# A minibinder for an Rrf2 family transcriptional regulator

An arginine flanked by glycines marked the binding site on the target, an Rrf2 family transcriptional regulator from Alphaproteobacteria. All structures and binding effects described here were computed rather than measured.

Target sequence: MRLTTYSDYALRMLMYLALKEDRLATIAEIAASYDISSNHLMKVAHQLGVAGYVETVRGRGGGLRLAKQPETIRLADVVRYTEPDMAIASCFQPLDVPCAIGSCCVLRSALAKARDAFMNVLEGYTLTDLVRPRARLAGLLGIPDAA

Starting binder, 94 residues: STEAEIYMDKAEEVGEELEEAGPEDYEELVSEYLDLIEQALRYVKTKRELAMVNNLYHWLRYFMLSKGVDEEELLRKAEYLEEMIEEIKERLAQ

That arginine, R60, shared a target loop with R58 and G59. On binder helix 1, D9 and E12 formed salt bridges with R60, as E19 did with R58. Binder helix 3 met the same loop and extended over the target's helical residues I27, M42 and H46. Each step applied replacements to the incumbent, the best design up to that point.

## Step 1: L56→F and R61→E

The predicted outcome of L56→F with R61→E was a greatly destabilized complex. On helix 3, L56 had rested against target G59 and R60, and R61 against M42. The variant could not be placed reliably, so crowding at the loop and the charge reversal both remained possible causes. The starting design stayed.

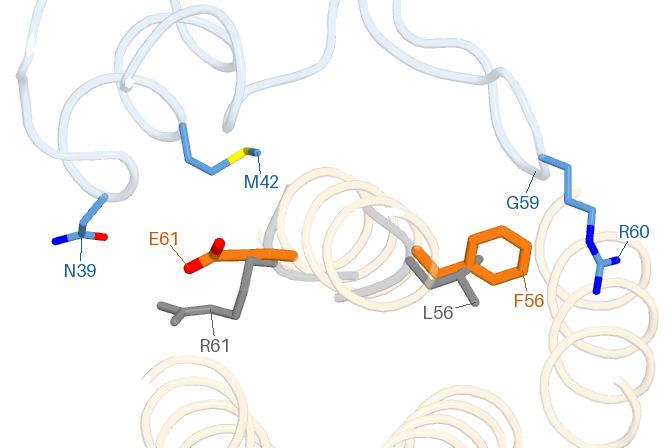
L56→F and R61→E, with old side chains in gray, new ones in orange, and target N39, M42, G59 and R60 in blue. Here and below, any dashes link polar atoms that lie close in one sampled model; only those that persist from model to model count as bonds in the text.

## Step 2: G15→Q and Y62→I

Once G15→Q and Y62→I were introduced, the modelled interaction strengthened. G15 on helix 1 had only grazed target R58; glutamine lay against it and hydrogen-bonded to the G59 backbone. On helix 3, isoleucine kept tyrosine's contact with target H46 but traded A45 and T56 for I27 and M42, plausible partners for a branched hydrocarbon.

Binder E12 also gained contact with target G59 and a hydrogen bond to the R60 backbone, and binder E16 a salt bridge to R58, while binder N55 lost its bond to G59. Both replacements were carried forward, their separate contributions unknown.

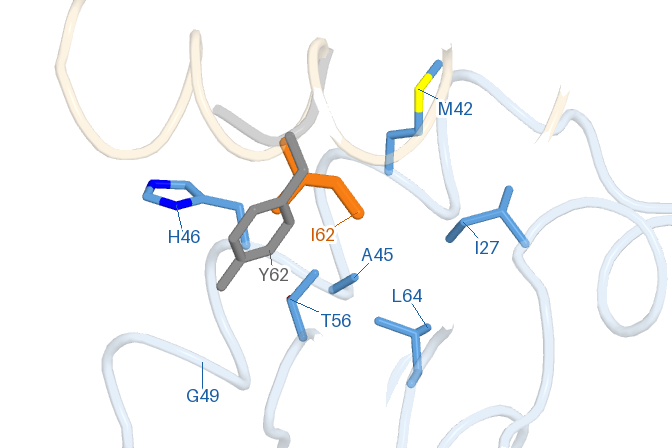
Y62→I beside target I27, M42, A45, H46 and T56.

## Step 3: E5→Y and R61→F

The computed read on E5→Y with R61→F was probably a large loss in affinity. E5 on helix 1 had scarcely reached target R60, while binder R61 lay on M42. The doubly aromatic variant had no convincing binding arrangement, leaving the cause unresolved, and was dropped.

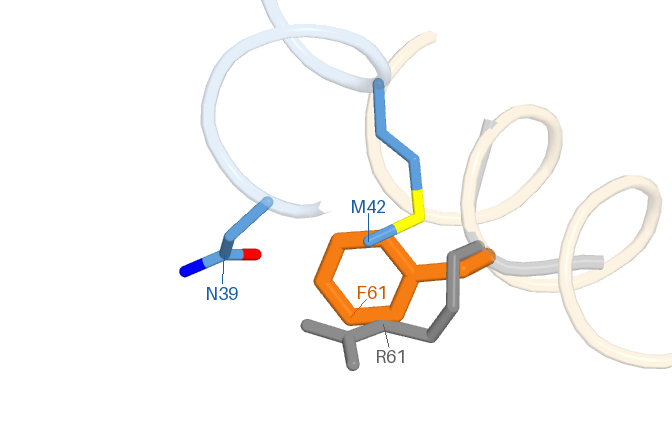
R61→F laid onto the incumbent's pose, near target N39 and M42.

## Step 4: E12→R and E19→Y

The variant with E12→R and E19→Y was predicted to be far less able to bind. These helix 1 glutamates had paired with target R60 and R58, respectively. No dependable complex emerged, but removing both acids and facing R60 with another arginine plausibly spoiled the charge match. The incumbent held.

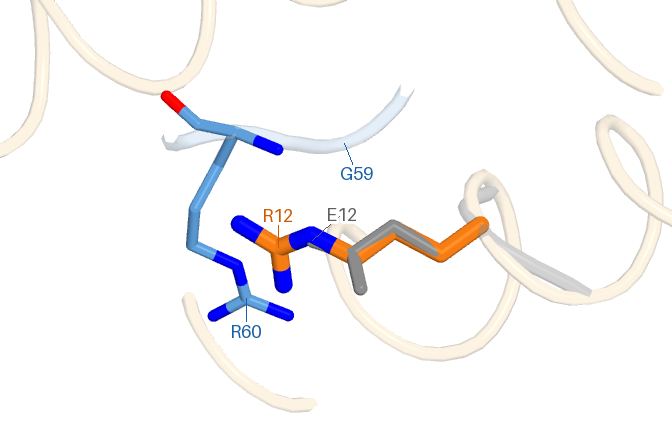
E12→R laid onto the incumbent's pose, beside target G59 and R60.

## Step 5: E12→R and N55→T

In essence, E12→R with N55→T pushed predicted binding sharply downward. N55 on helix 3 had touched target T26 and hydrogen-bonded to the backbone of R60 and G62. Threonine's shorter reach may have compounded the charge reversal at binder position 12, though the model was too uncertain to show new contacts. Neither replacement was kept.

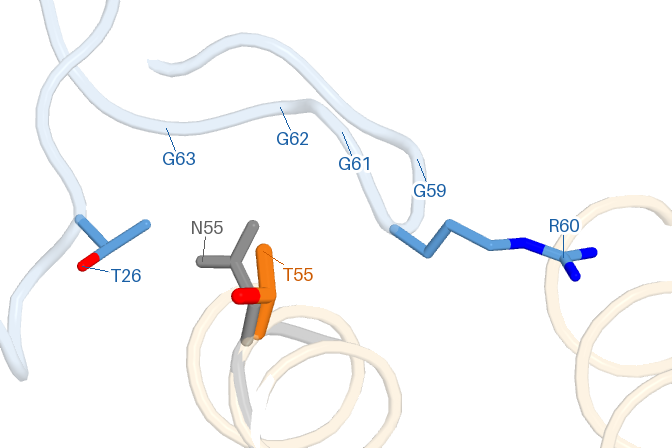
N55→T laid onto the incumbent's pose, near target T26, R60 and G62.

## Step 6: Q15→K and N55→F

The computed outcome of Q15→K with N55→F was a much less stable complex. Both binder amides had hydrogen-bonded to the target loop's backbone. Lysine cannot accept a hydrogen bond and phenylalanine offers no polar group, which may explain why the variant found no reliable fit. The incumbent remained.

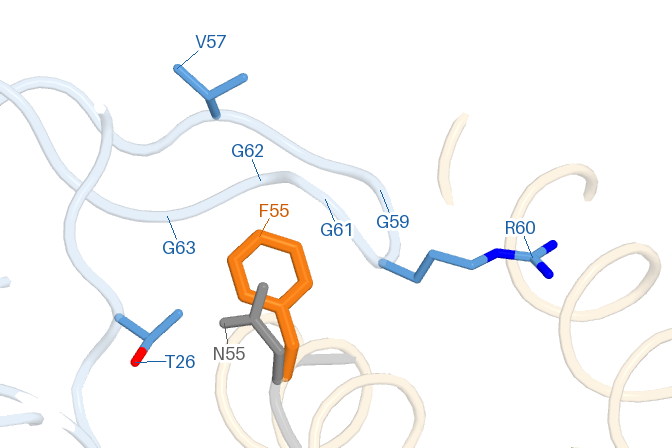
N55→F laid onto the incumbent's pose, near target T26, V57 and G59 through G63.

## Step 7: E12→D and E19→F

Once E12→D and E19→F were introduced, the predicted interaction weakened greatly. Aspartate kept the charge facing target R60 but shortened its reach, and phenylalanine removed a charge facing R58. Without a trustworthy structure, neither effect could be singled out. The pair was discarded.

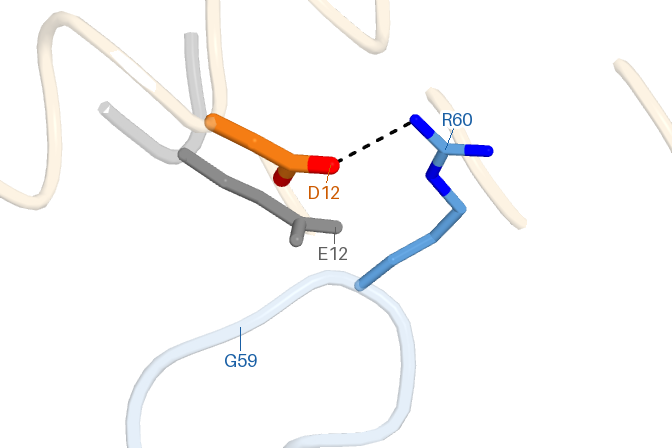
E12→D beside target G59 and R60.

## Step 8: N55→S and I62→L

The modelled read on N55→S with I62→L was probably a steep fall in affinity. Serine may have been too short for asparagine's bonds to the target loop, while leucine moved the branch of a side chain that had fitted target I27, M42 and H46. The new contacts could not be established, and the incumbent stood.

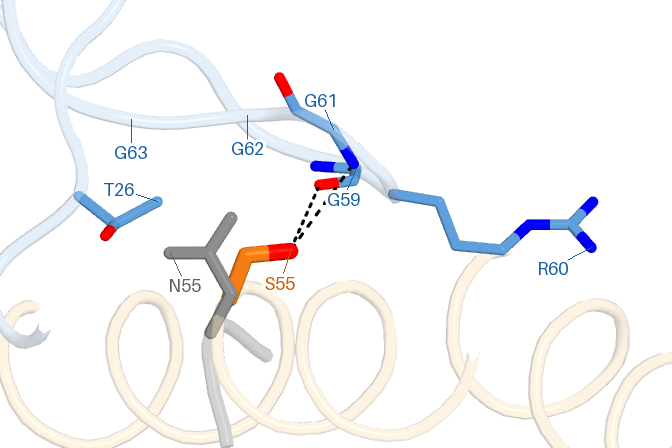
N55→S beside target T26, R60 and G62.

## Step 9: A51→G and L65→M

The variant with A51→G and L65→M, both on helix 3, was predicted to be better able to bind. Position 51 made no lasting target contact in either form. M65 kept leucine's contacts with target K43 and H46 and added M42, suggesting that a longer, flexible hydrophobic chain suited this surface, although its effect was not isolated. Binder N55 lost touch with target T26, and binder I62 with I27, a contact that reappeared in later models. Both replacements joined the incumbent.

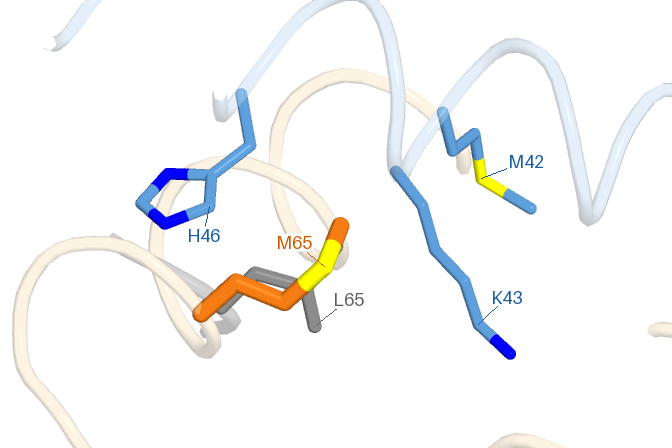
L65→M beside target M42, K43 and H46.

## Step 10: R48→E and M52→Q

Overall, R48→E with M52→Q pushed computed binding upward. On helix 3, Q52 lay against target R60 just as methionine had, and position 48 had no consistent target contact before or after. The contacts did not explain the gain; a more negative binder may have suited the arginine-bearing loop. Both replacements were carried forward.

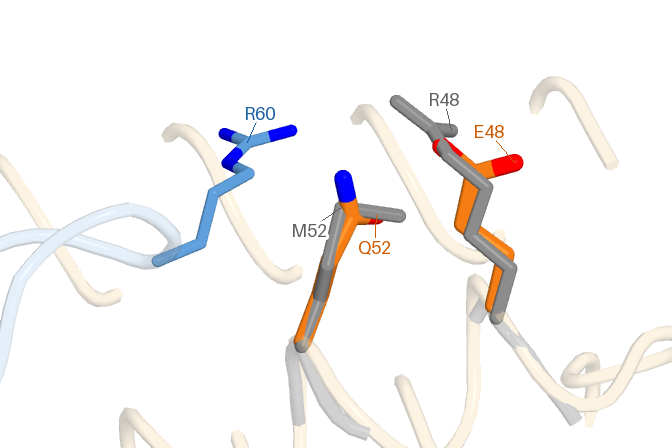
M52→Q and R48→E, shown with target R60.

## Step 11: Q15→L and R61→Q

The predicted outcome of Q15→L with R61→Q was a destabilized complex. Leucine still lay against target R58 but could not hydrogen-bond to G59. Binder E12 lost its G59 contact and R60 backbone bond, and binder E16 its packing against R58. Because Q61 still touched target M42, position 15 seemed the likelier cause. The incumbent was retained.

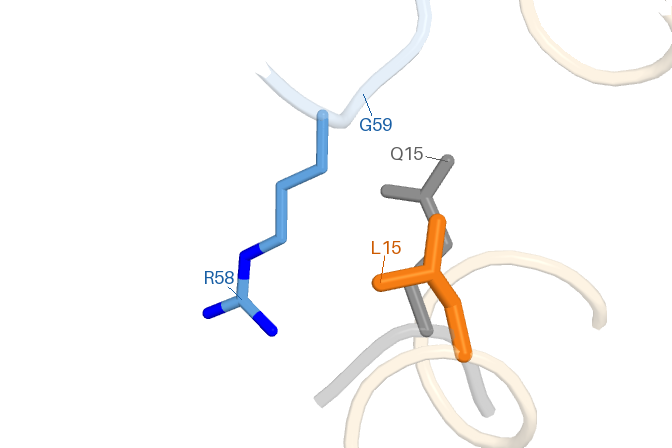
Q15→L beside target R58 and G59.

## Step 12: Q15→N and E19→H

Once Q15→N and E19→H were introduced, the modelled interaction weakened. The shorter N15 hardly reached target R58 and lost the G59 bond, while H19 touched R58 without a salt bridge. Binder E12 and E16 lost the same contacts as in step 11. Binder N55 and W59 gained bonds to the target G59 backbone, and W59 reached I27, apparently without making up the difference. Neither replacement was kept.

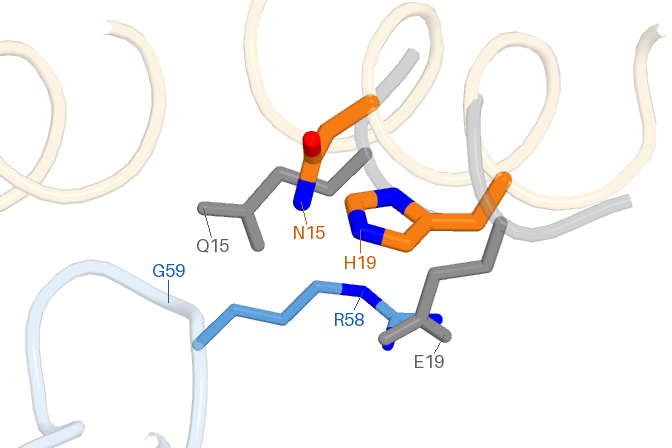
Q15→N and E19→H beside target R58 and G59.

## Step 13: E12→N and E19→S

The computed read on E12→N with E19→S was probably a large loss in affinity. N12 only brushed target G59 and R60, and S19 held R58 by a hydrogen bond in place of a salt bridge. Binder E16 and Q52 lost packing against these arginines, though binder E5 gained a backbone hydrogen bond with R60. Neutral polar groups appeared to be poor substitutes for this pair of acids, and the incumbent stayed.

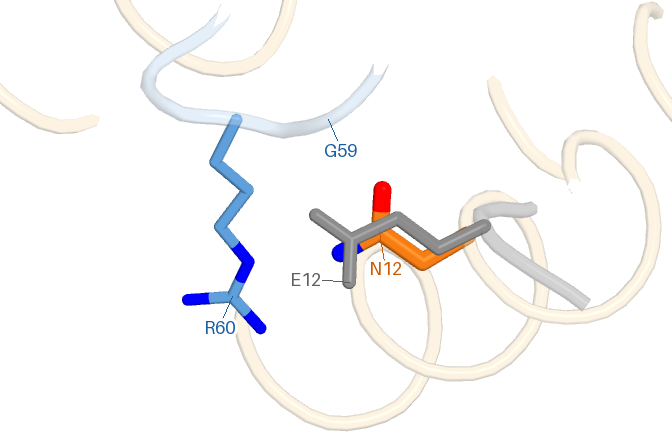
E12→N beside target G59 and R60.

## Step 14: Q15→N and I62→V

The variant with Q15→N and I62→V was predicted to be less able to bind. Each side chain was a carbon shorter: N15 lost the bond to target G59, and V62 kept M42 and H46 but missed I27. Binder N55 lost its G62 bond while gaining packing against R60, binder Y57 reached M42, and binder E16 lost packing against R58. Length seemed to matter even with the chemistry preserved. The pair was dropped.

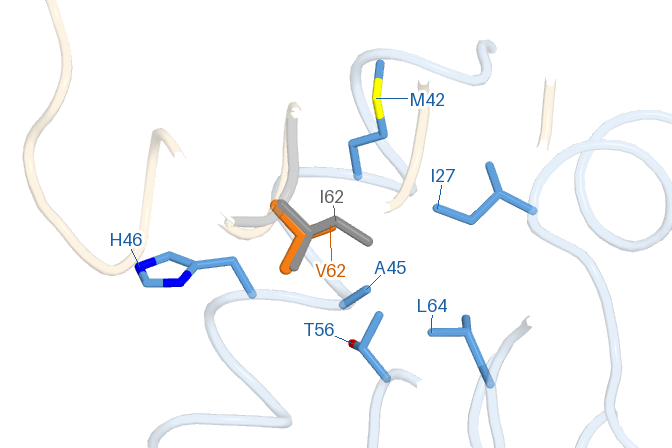
I62→V beside target I27, M42 and H46.

## Step 15: N54→S and R61→M

In essence, N54→S with R61→M left predicted binding about where it was. On helix 3, serine gave up a faint contact with target A28, and methionine lay on M42 as arginine had, suggesting that this contact needed no positive charge. Binder E16 lost packing against target R58 at no evident cost. With no gain, the incumbent remained.

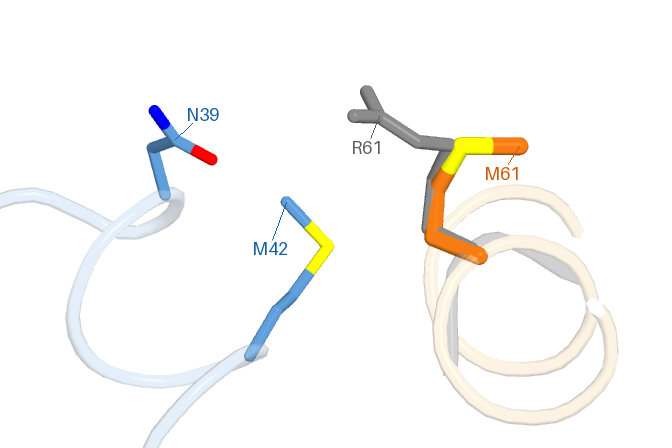
R61→M beside target N39 and M42.

## Step 16: L56→F and H58→F

The modelled outcome of L56→F with H58→F was a greatly destabilized complex. On helix 3, F56 still touched target G59 and R60, and F58 kept I27 and M42 while adding S38. However, binder E12 lost its salt bridge to target R60, and both E12 and N55 lost their bonds to its backbone. Since step 1 also included L56→F, bulk at position 56 may have disturbed the polar contacts at the loop. The variant was set aside.

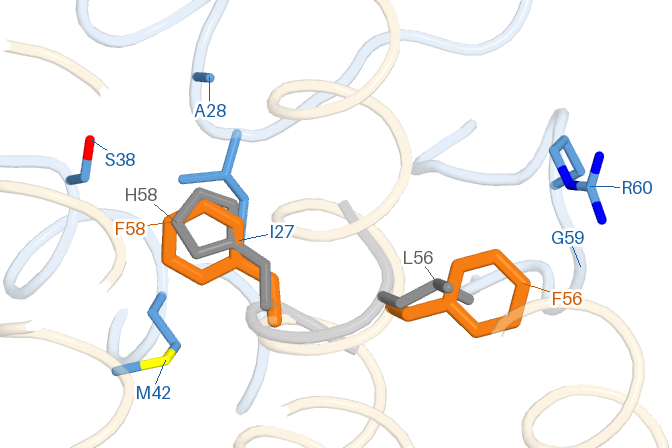
H58→F and L56→F beside target I27, S38, M42, G59 and R60.

## Step 17: E12→Y and E82→Q

Once E12→Y and E82→Q were introduced, the predicted interaction weakened greatly. Tyrosine lay against target R58 and G59 and hydrogen-bonded to R58, but gave up glutamate's hold on R60. Binder I62 also lost contact with target M42. On helix 4, position 82 stayed peripheral, skimming target N39 and now M42, so losing E12 was the likelier cause. The incumbent held.

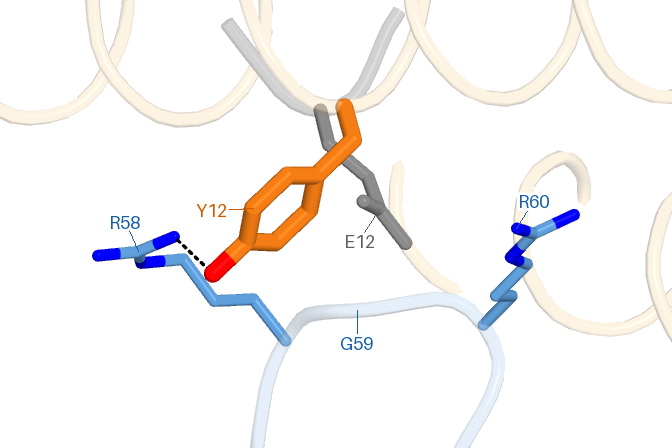
E12→Y beside target R58, G59 and R60.

## The resulting design

The best design came from step 10 and carried G15→Q, R48→E, A51→G, M52→Q, Y62→I and L65→M. It was predicted to bind far better than the starting design, with a confidently modelled interface.

Final sequence: STEAEIYMDKAEEVQEELEEAGPEDYEELVSEYLDLIEQALRYVKTKEELGQVNNLYHWLRIFMMSKGVDEEELLRKAEYLEEMIEEIKERLAQ

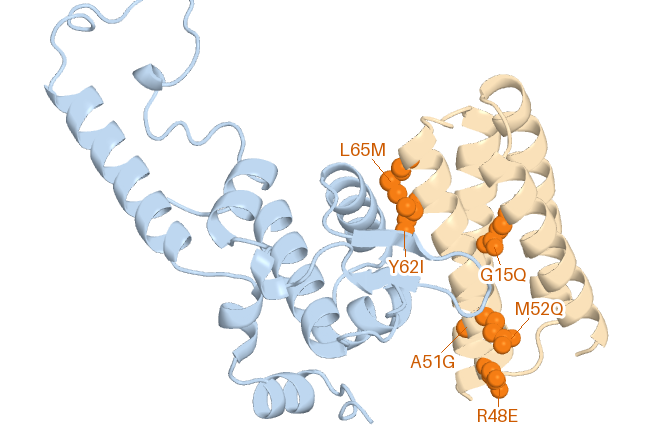
The whole final complex, with the target in pale blue, the binder in pale orange and side chains that differ from the start as orange spheres.

## What the predictions favored

At the target loop, the predictions favored acids facing the arginines: binder D9 and E12 for R60, and E16 and E19 for R58. They also favored side chains able to hydrogen-bond to the loop's backbone, namely E12, Q15 and N55, with binder M8, Q52, L56 and W59 packed around the loop. Over target I27, M42, K43 and H46, the preferred surface combined binder H58 with aliphatic I62 and M65, while position 61 accommodated arginine or methionine.

Replacements always came in pairs, so the lessons for single positions remained inferences. Every variant that replaced binder E12 or N55, or put phenylalanine at 56, was predicted to bind far worse. The models also argued against replacing Q15, removing the charge of E19, or shortening or reshaping I62. They favored acids and amides long enough to reach the loop, little added bulk beside it, and aliphatic packing against the neighbouring target helices.